The starting design is an 86-residue helical minibinder that lays its third and fifth helices against a DUF3240 domain-containing protein from Pseudomonadota. Every structure and outcome here is computed, and nothing has been measured in an assay.

Target: MSLVQLILVAPANLEETLAEYLLAHPEWGGAFTLLHVEGRGSREHALTPQEQVRGRVARTQFQVVLEADAASHLLAELKLAFPKRDVAWWLTPVLDFGRLA

Starting design: STRELVERVVRVLEEEGEREFAEKVRENAREGYLRTKRQVMFLVMGGYYRDGVSDRAFRRAIELFPEELQEEMREYMERVKELRAQ

In silico complex, binder last:
Amino acid sequence: MSLVQLILVAPANLEETLAEYLLAHPEWGGAFTLLHVEGRGSREHALTPQEQVRGRVARTQFQVVLEADAASHLLAELKLAFPKRDVAWWLTPVLDFGRLA
Amino acid sequence: STRELVERVVRVLEEEGEREFAEKVRENAREGYLRTKRQVMFLVMGGYYRDGVSDRAFRRAIELFPEELQEEMREYMERVKELRAQ
């Protein structure tokens, strides 16, 4: 039994749909936070014409804390629901998690 | 409306004997997790992949969705079938 933070970095135009996916499955925490970020060094074929000119790419970073087993299942399901989409992910360990109330 | 979609999806699931998953759909709707038709679609897709919802039940549920979502759900079904065939 171990907690991880799943990070998903997605194109900004996928934000709403990916958020809808996570909200539909509360068993994986039911809650997430997100950041609007800029990427640099993104693959050229994933860029819009404007992004190619500016060299900056708008991304949305999702953060979900959940058990490592659940993260593995969530990633498998995301690959099925969002095939071939340019979404980077990684896991970081979480020592503890809770709410003050 | 999304509420009407949920009601129809639940009815199909019950008719197909998927009572446990039908109750999960009701519960998620009651808790406010199903506010758009796409959220309903994602839950039902998980039902097919993870919760043992039958091919027949899933096919019937697909017909209740808007056409653009139906296409997405049929493609999803094919990906799941390909994975299971390995």

The binder's F42 sits centrally, against the target's T17, E20, Y21 and F82. Binder side chains also pair with the target's acidic E20, E27 and E77, while helix 5 covers the target's L80 and A81. Each variant makes replacements in the incumbent, the best binder so far.

Is the combination Y33L, R50I, Y76W and V80S a predicted upgrade? Loop residue Y33 rests on the target's P26, and R50 in helix 3 forms salt bridges with its E27 and E77. In helix 5, Y76 covers the target's L80 and A81, and V80 grazes that leucine.

Result: No, it's a large predicted downgrade, with no reliable pose. Isoleucine cannot make salt bridges, a plausible cost, but the four replacements are not separated.

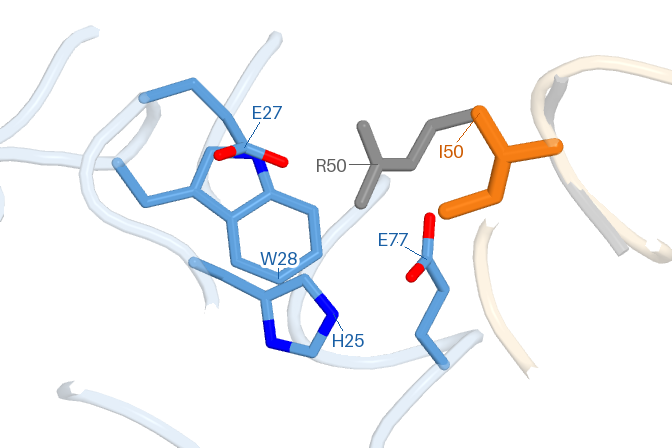
R50I, overlaid on the earlier pose near the target's E27, W28 and E77, with the old side chain gray, the new one orange and target residues blue. The close-ups each come from a single predicted structure, whose polar contacts are dashed; the discussion ignores those that don't recur across predictions.

Do N28D and Q39R make a better or a worse binder? N28 in helix 2 hydrogen-bonds to the target's A24 backbone and touches its P26, while Q39 in helix 3 lies against its E20 and A24.

Result: Neither; predicted binding stays comparable, and the incumbent stands. R39 reaches the target's L23 and forms a salt bridge with its E20, but the binder's R38 loses its own bridge there and D28 has no lasting contact. Gains and losses may cancel.

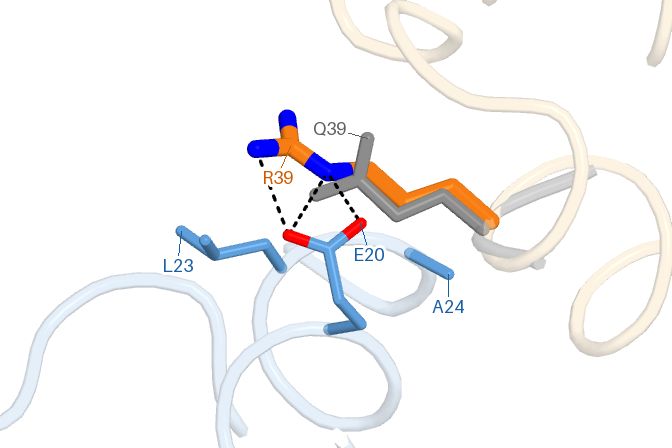
Q39R beside the target's E20, L23 and A24.

True or false: with R3E, Q39R, L43N and M77R, is predicted binding worse? R3 and M77, in helices 1 and 5, have no stable target contact. Q39 meets the target's E20 and A24, and L43 in helix 3 brushes its A24 and H25.

Result: False; it is predicted to bind better, and all four carry forward. R39 again takes over the E20 bridge from R38, and N43 replaces N28 in bonding to the target's A24 backbone. E3 and R77 make no lasting contact. An amide suits an exposed backbone group, though no single replacement can be credited.

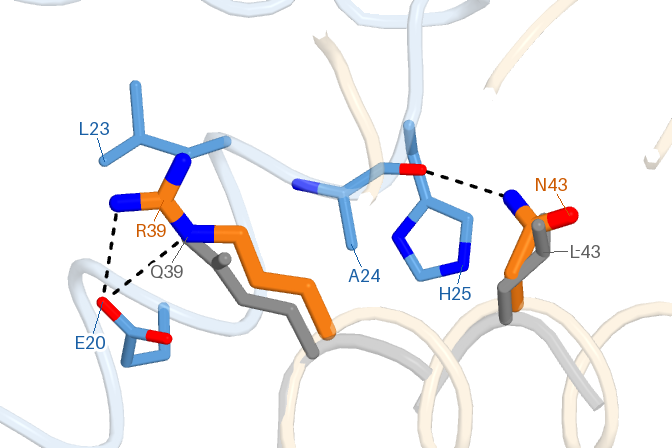
Q39R and L43N with the target's E20, L23, A24 and H25.

What does N28D alone do to binding, now that N28 touches only the target's P26?

Result: It strengthens predicted binding and joins the incumbent. D28 touches the same proline, so the contacts do not explain the gain. Unlike before, the asparagine has no hydrogen bond to lose, which may make the replacement cheaper.

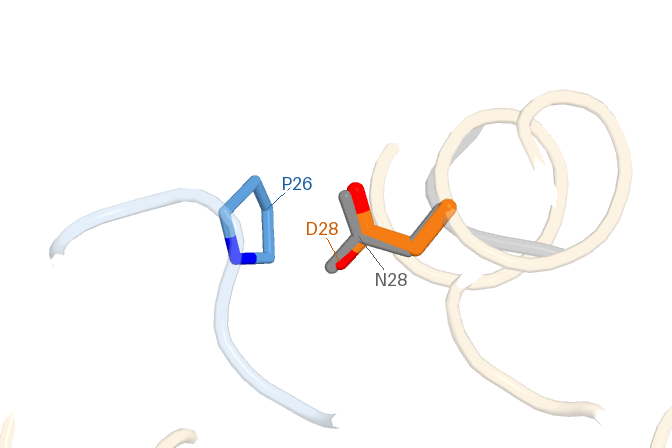
N28D next to the target's P26.

What is the expected outcome of F21M, at a helix 2 position without stable target contact?

Result: Probably much diminished binding. M21 also stays clear of the target, and the binder's D51 no longer sits near the like-charged target E27, which should if anything help. The interface offers no explanation; perhaps the ring supports the binder's own fold.

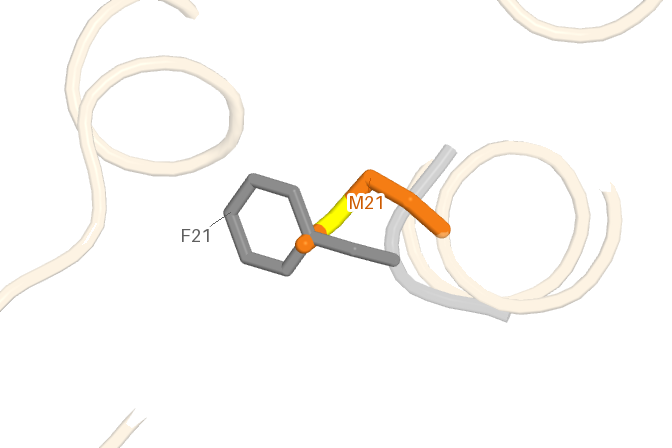
F21M, with no target residue close enough to draw.

Which tag fits R38S, F42L, N43F and R79Y: better, worse or tie? In helix 3, R38 leans on the target's E20, F42 fills the central site and N43 bonds to the target's A24 backbone. R79 in helix 5 bonds to the target's L80 backbone and touches its P83.

Result: Worse, by a wide predicted margin, with no dependable pose. Shrinking the central ring while removing two hydrogen-bonding contacts probably gives up too much at once.

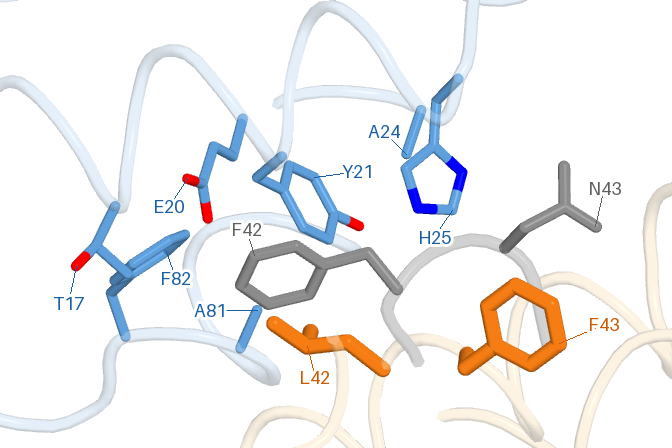
F42L and N43F among the target's T17, E20, Y21, A24, H25 and F82.

Is N43F by itself an upgrade over the asparagine bonded to the target's A24 backbone?

Result: No, it's a predicted downgrade. F43 only skims the target's A24 and H25, and the binder loses K24's salt bridge to E27, R50's packing against E27 and D28's contact with P26. A ring cannot supply the hydrogen bond, and its bulk may displace its neighbours.

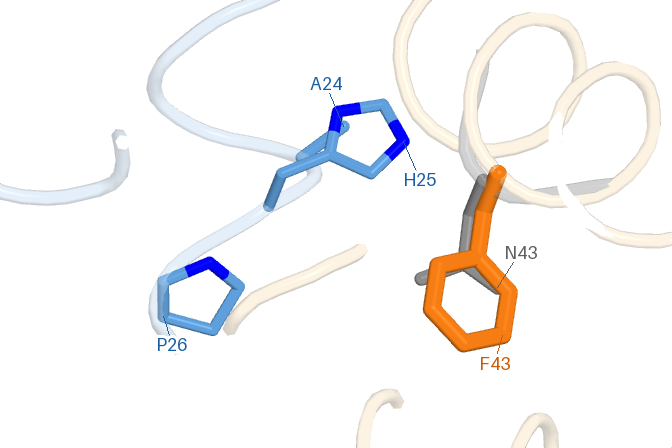
N43F near the target's A24, H25 and P26.

Would you call the variant with Y33G, R38H, F42W and R79A a better or a worse binder? Y33 touches the target's P26 and G30, R38 its E20, and R79 its L80 and P83, while F42 holds the centre.

Result: A far worse binder, as modelled, and no pose can be trusted. Tryptophan may overfill the central site while glycine and alanine strip contacts from the edges, but their shares are unknown.

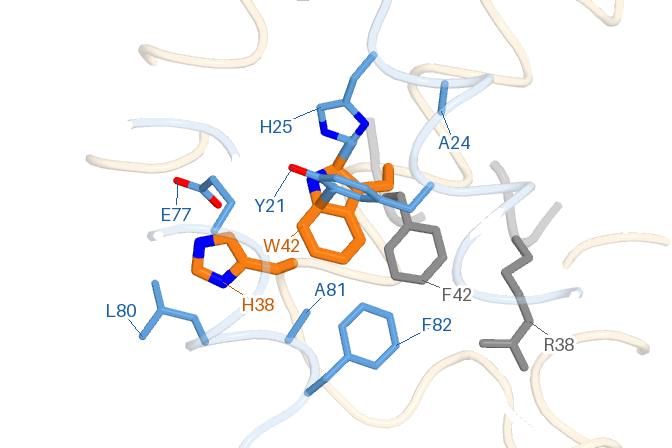
F42W and R38H with the target's Y21, A24, H25, L80, A81 and F82.

True or false: does R39F lower predicted binding? R39 lies along the target's E20, L23 and A24 and forms a salt bridge with the glutamate.

Result: True, it is predicted to bind far less well, with no convincing pose. Arginine offers a flexible stem for packing and a charged tip for the acid. A rigid, nonpolar ring probably leaves that acid covered without a partner.

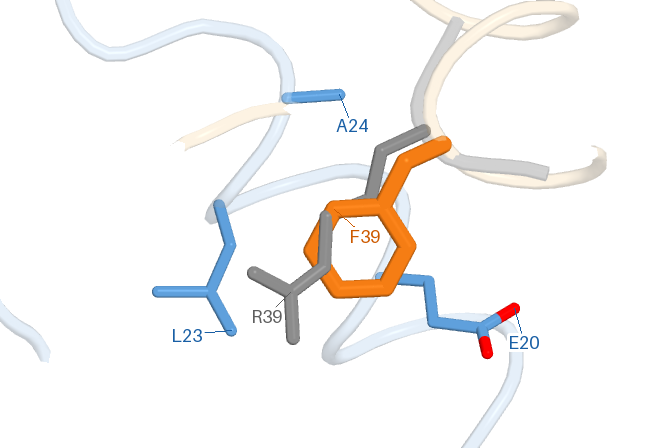
R39F against the target's E20, L23 and A24.

What do Y49A and D51G do to binding? Y49 in helix 3 rests on the target's E77 and L80, and loop residue D51 lies close to its E27.

Result: They strengthen predicted binding, and both enter the incumbent. A49 just grazes the target's L80, and G51 has no lasting contact. Removing an acid beside an acid plausibly relieves repulsion, and the tyrosine seems dispensable here, though neither change is tried alone.

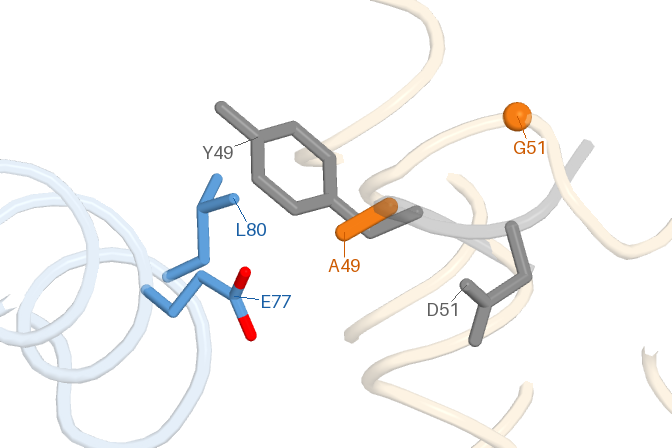
Y49A and D51G, with the target's E77 and L80.

What should we expect from T36N and Y76I? Loop residue T36 hydrogen-bonds to the target's E20, and Y76 covers its L80 and A81.

Result: Probably much diminished binding. N36 keeps the hydrogen bond, but I76 hardly reaches the target's L80, and the binder's V80 takes over from L83 in packing there. Losing the broad aromatic surface is the likelier cause.

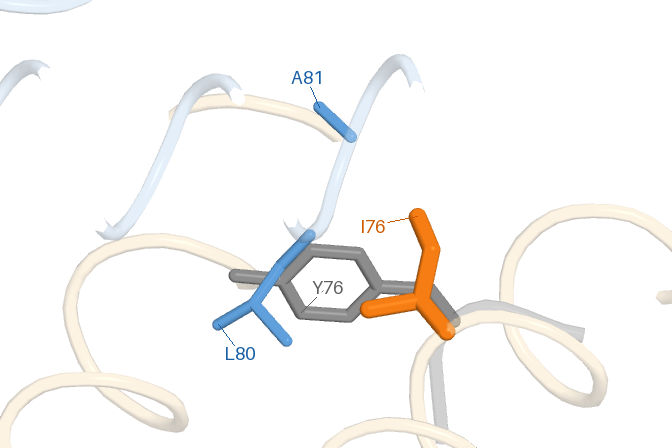
Y76I beside the target's L80 and A81.

Better, worse or tie for K24M, Y33R, F42N and Y76W? K24 in helix 2 pairs with the target's E27, Y33 rests on its P26, F42 occupies the centre and Y76 covers the target's L80 and A81.

Result: Worse, and greatly so in the prediction, which finds no reliable pose. A salt bridge becomes impossible and a small polar residue faces the target's aromatic rings; either could contribute.

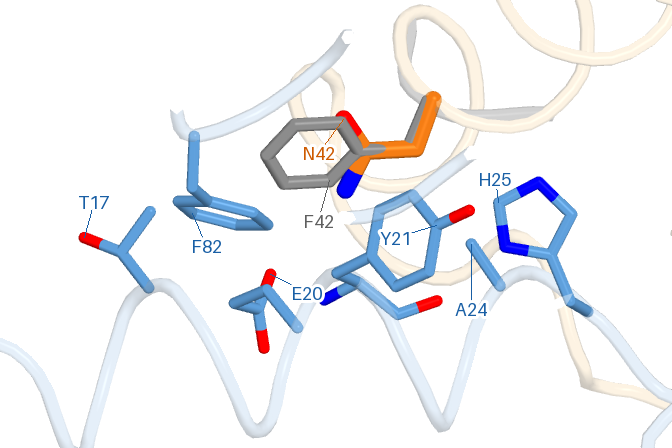
F42N, overlaid on the earlier pose, with the target's T17, E20, Y21 and F82.

Is L34H an upgrade, at a loop position that only brushes the target's A24?

Result: No, it's a predicted downgrade. H34 brushes the same alanine, so the contacts give no reason. A polar ring may support the binder's loop less well than leucine.

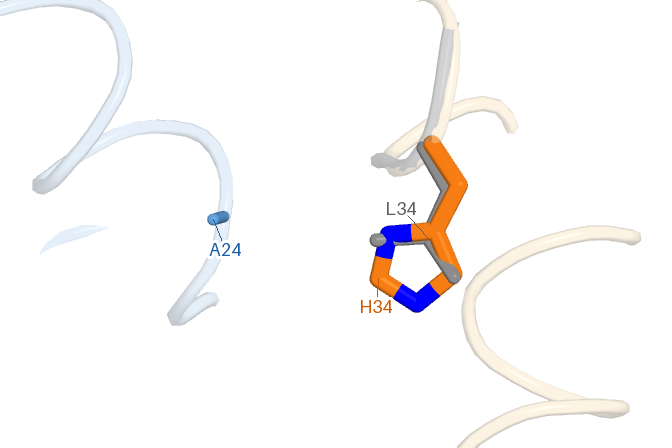
L34H near the target's A24.

Does L34M, replacing that same lightly touching leucine, make a better or a worse binder?

Result: Neither; predicted binding is comparable, and L34 stays. M34 has no lasting target contact, while the binder's Y33 gains packing on the target's A24 and V80 on its L80. Together with histidine, this suggests a position that prefers a nonpolar chain.

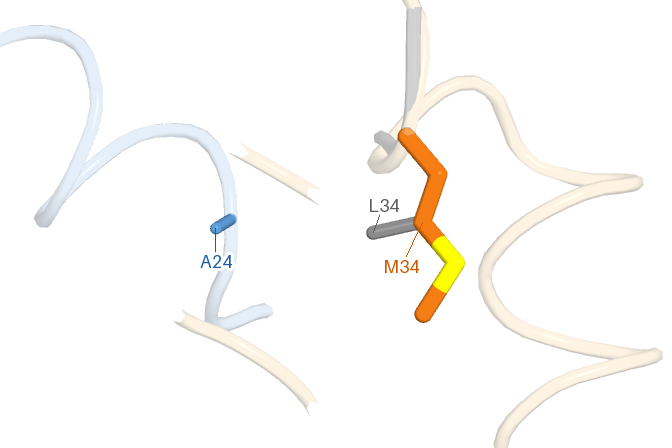
L34M near the target's A24.

True or false: do V10A, N43L, R59E and L83V lower predicted binding? V10 and R59, in helices 1 and 4, have no stable target contact. N43 bonds to the target's A24 backbone, and L83 in helix 5 presses on its L80.

Result: True, it is predicted to bind far less well. L43 and V83 only graze the target, A10 and E59 stay clear, and the binder's D28 leaves the target's P26 and E27. The lost hydrogen bond echoes N43F, though the other replacements may add to the cost.

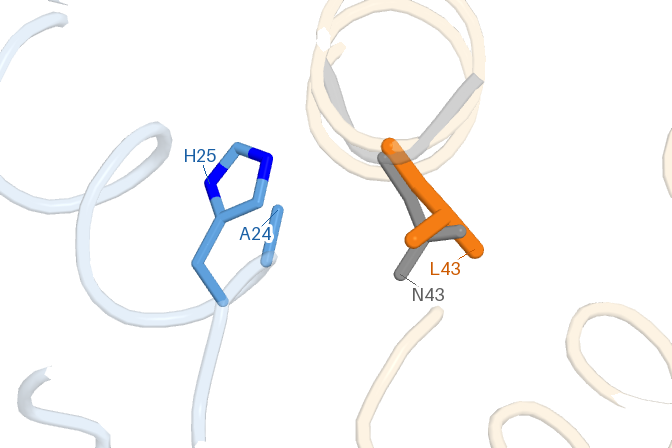
N43L beside the target's A24 and H25.

What do R38E, R50L, R79H and L83I do to binding? R38 touches the target's E20, and R50 lies on its W28 while bridging its E27 and E77. R79 holds the target's L80 backbone and P83, and L83 meets the L80 side chain.

Result: They sharply weaken predicted binding, leaving no trustworthy pose. Placing an acid by the target's E20 and removing the partner of two more glutamates probably works against this acidic surface.

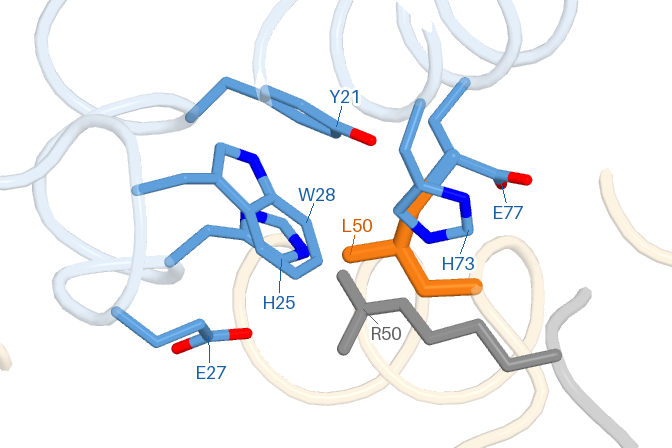
R50L among the target's H25, E27, W28 and E77.

What is the expected outcome of K24Q, R79A, V80M and L83F? K24 pairs with the target's E27. R79 bonds to the target's L80 backbone and touches its P83, while V80 grazes and L83 presses on that leucine.

Result: Probably much diminished binding, without a dependable pose. Two polar links are removed and two larger side chains may crowd the target's L80, but the effects cannot be separated.

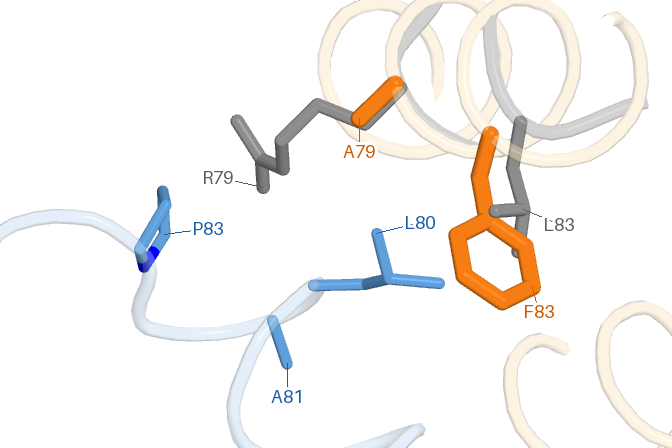
R79A and L83F with the target's L80, A81 and P83.

The best design carries R3E, N28D, Q39R, L43N, Y49A, D51G and M77R. It is predicted to bind far better than the start, with a confidently modelled interface.

Final design: STEELVERVVRVLEEEGEREFAEKVREDAREGYLRTKRRVMFNVMGGYARGGVSDRAFRRAIELFPEELQEEMREYRERVKELRAQ

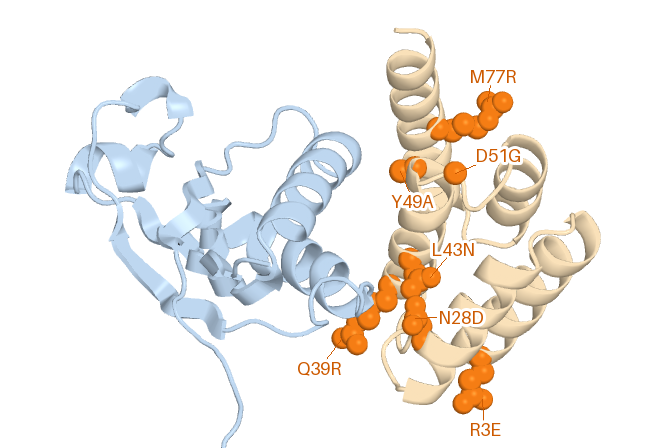
The final complex, with the target pale blue, the binder pale orange and side chains that differ from the start as orange spheres.

The predictions favor a binder that meets the target's acids with positive charge: R39 at E20, K24 at E27, and R50 between E27 and E77. They favor a small hydrogen-bonding side chain, N43, facing the target's A24 backbone. The binder's F42 supplies the central aromatic packing, and its Y76, R79 and L83 surround the target's L80, although these four and K24 and R50 are only ever changed alongside other positions.

Within the binder, the predictions favor keeping F21 and a nonpolar residue at 34, and accept small residues at 49 and 51. They disfavor nonpolar rings at 39 and 43 and, less certainly, a smaller side chain at 76. Acids near the target's glutamates need judging case by case: D51 leaves in an improved variant, yet D28 is favored despite ending up close to the target's E27.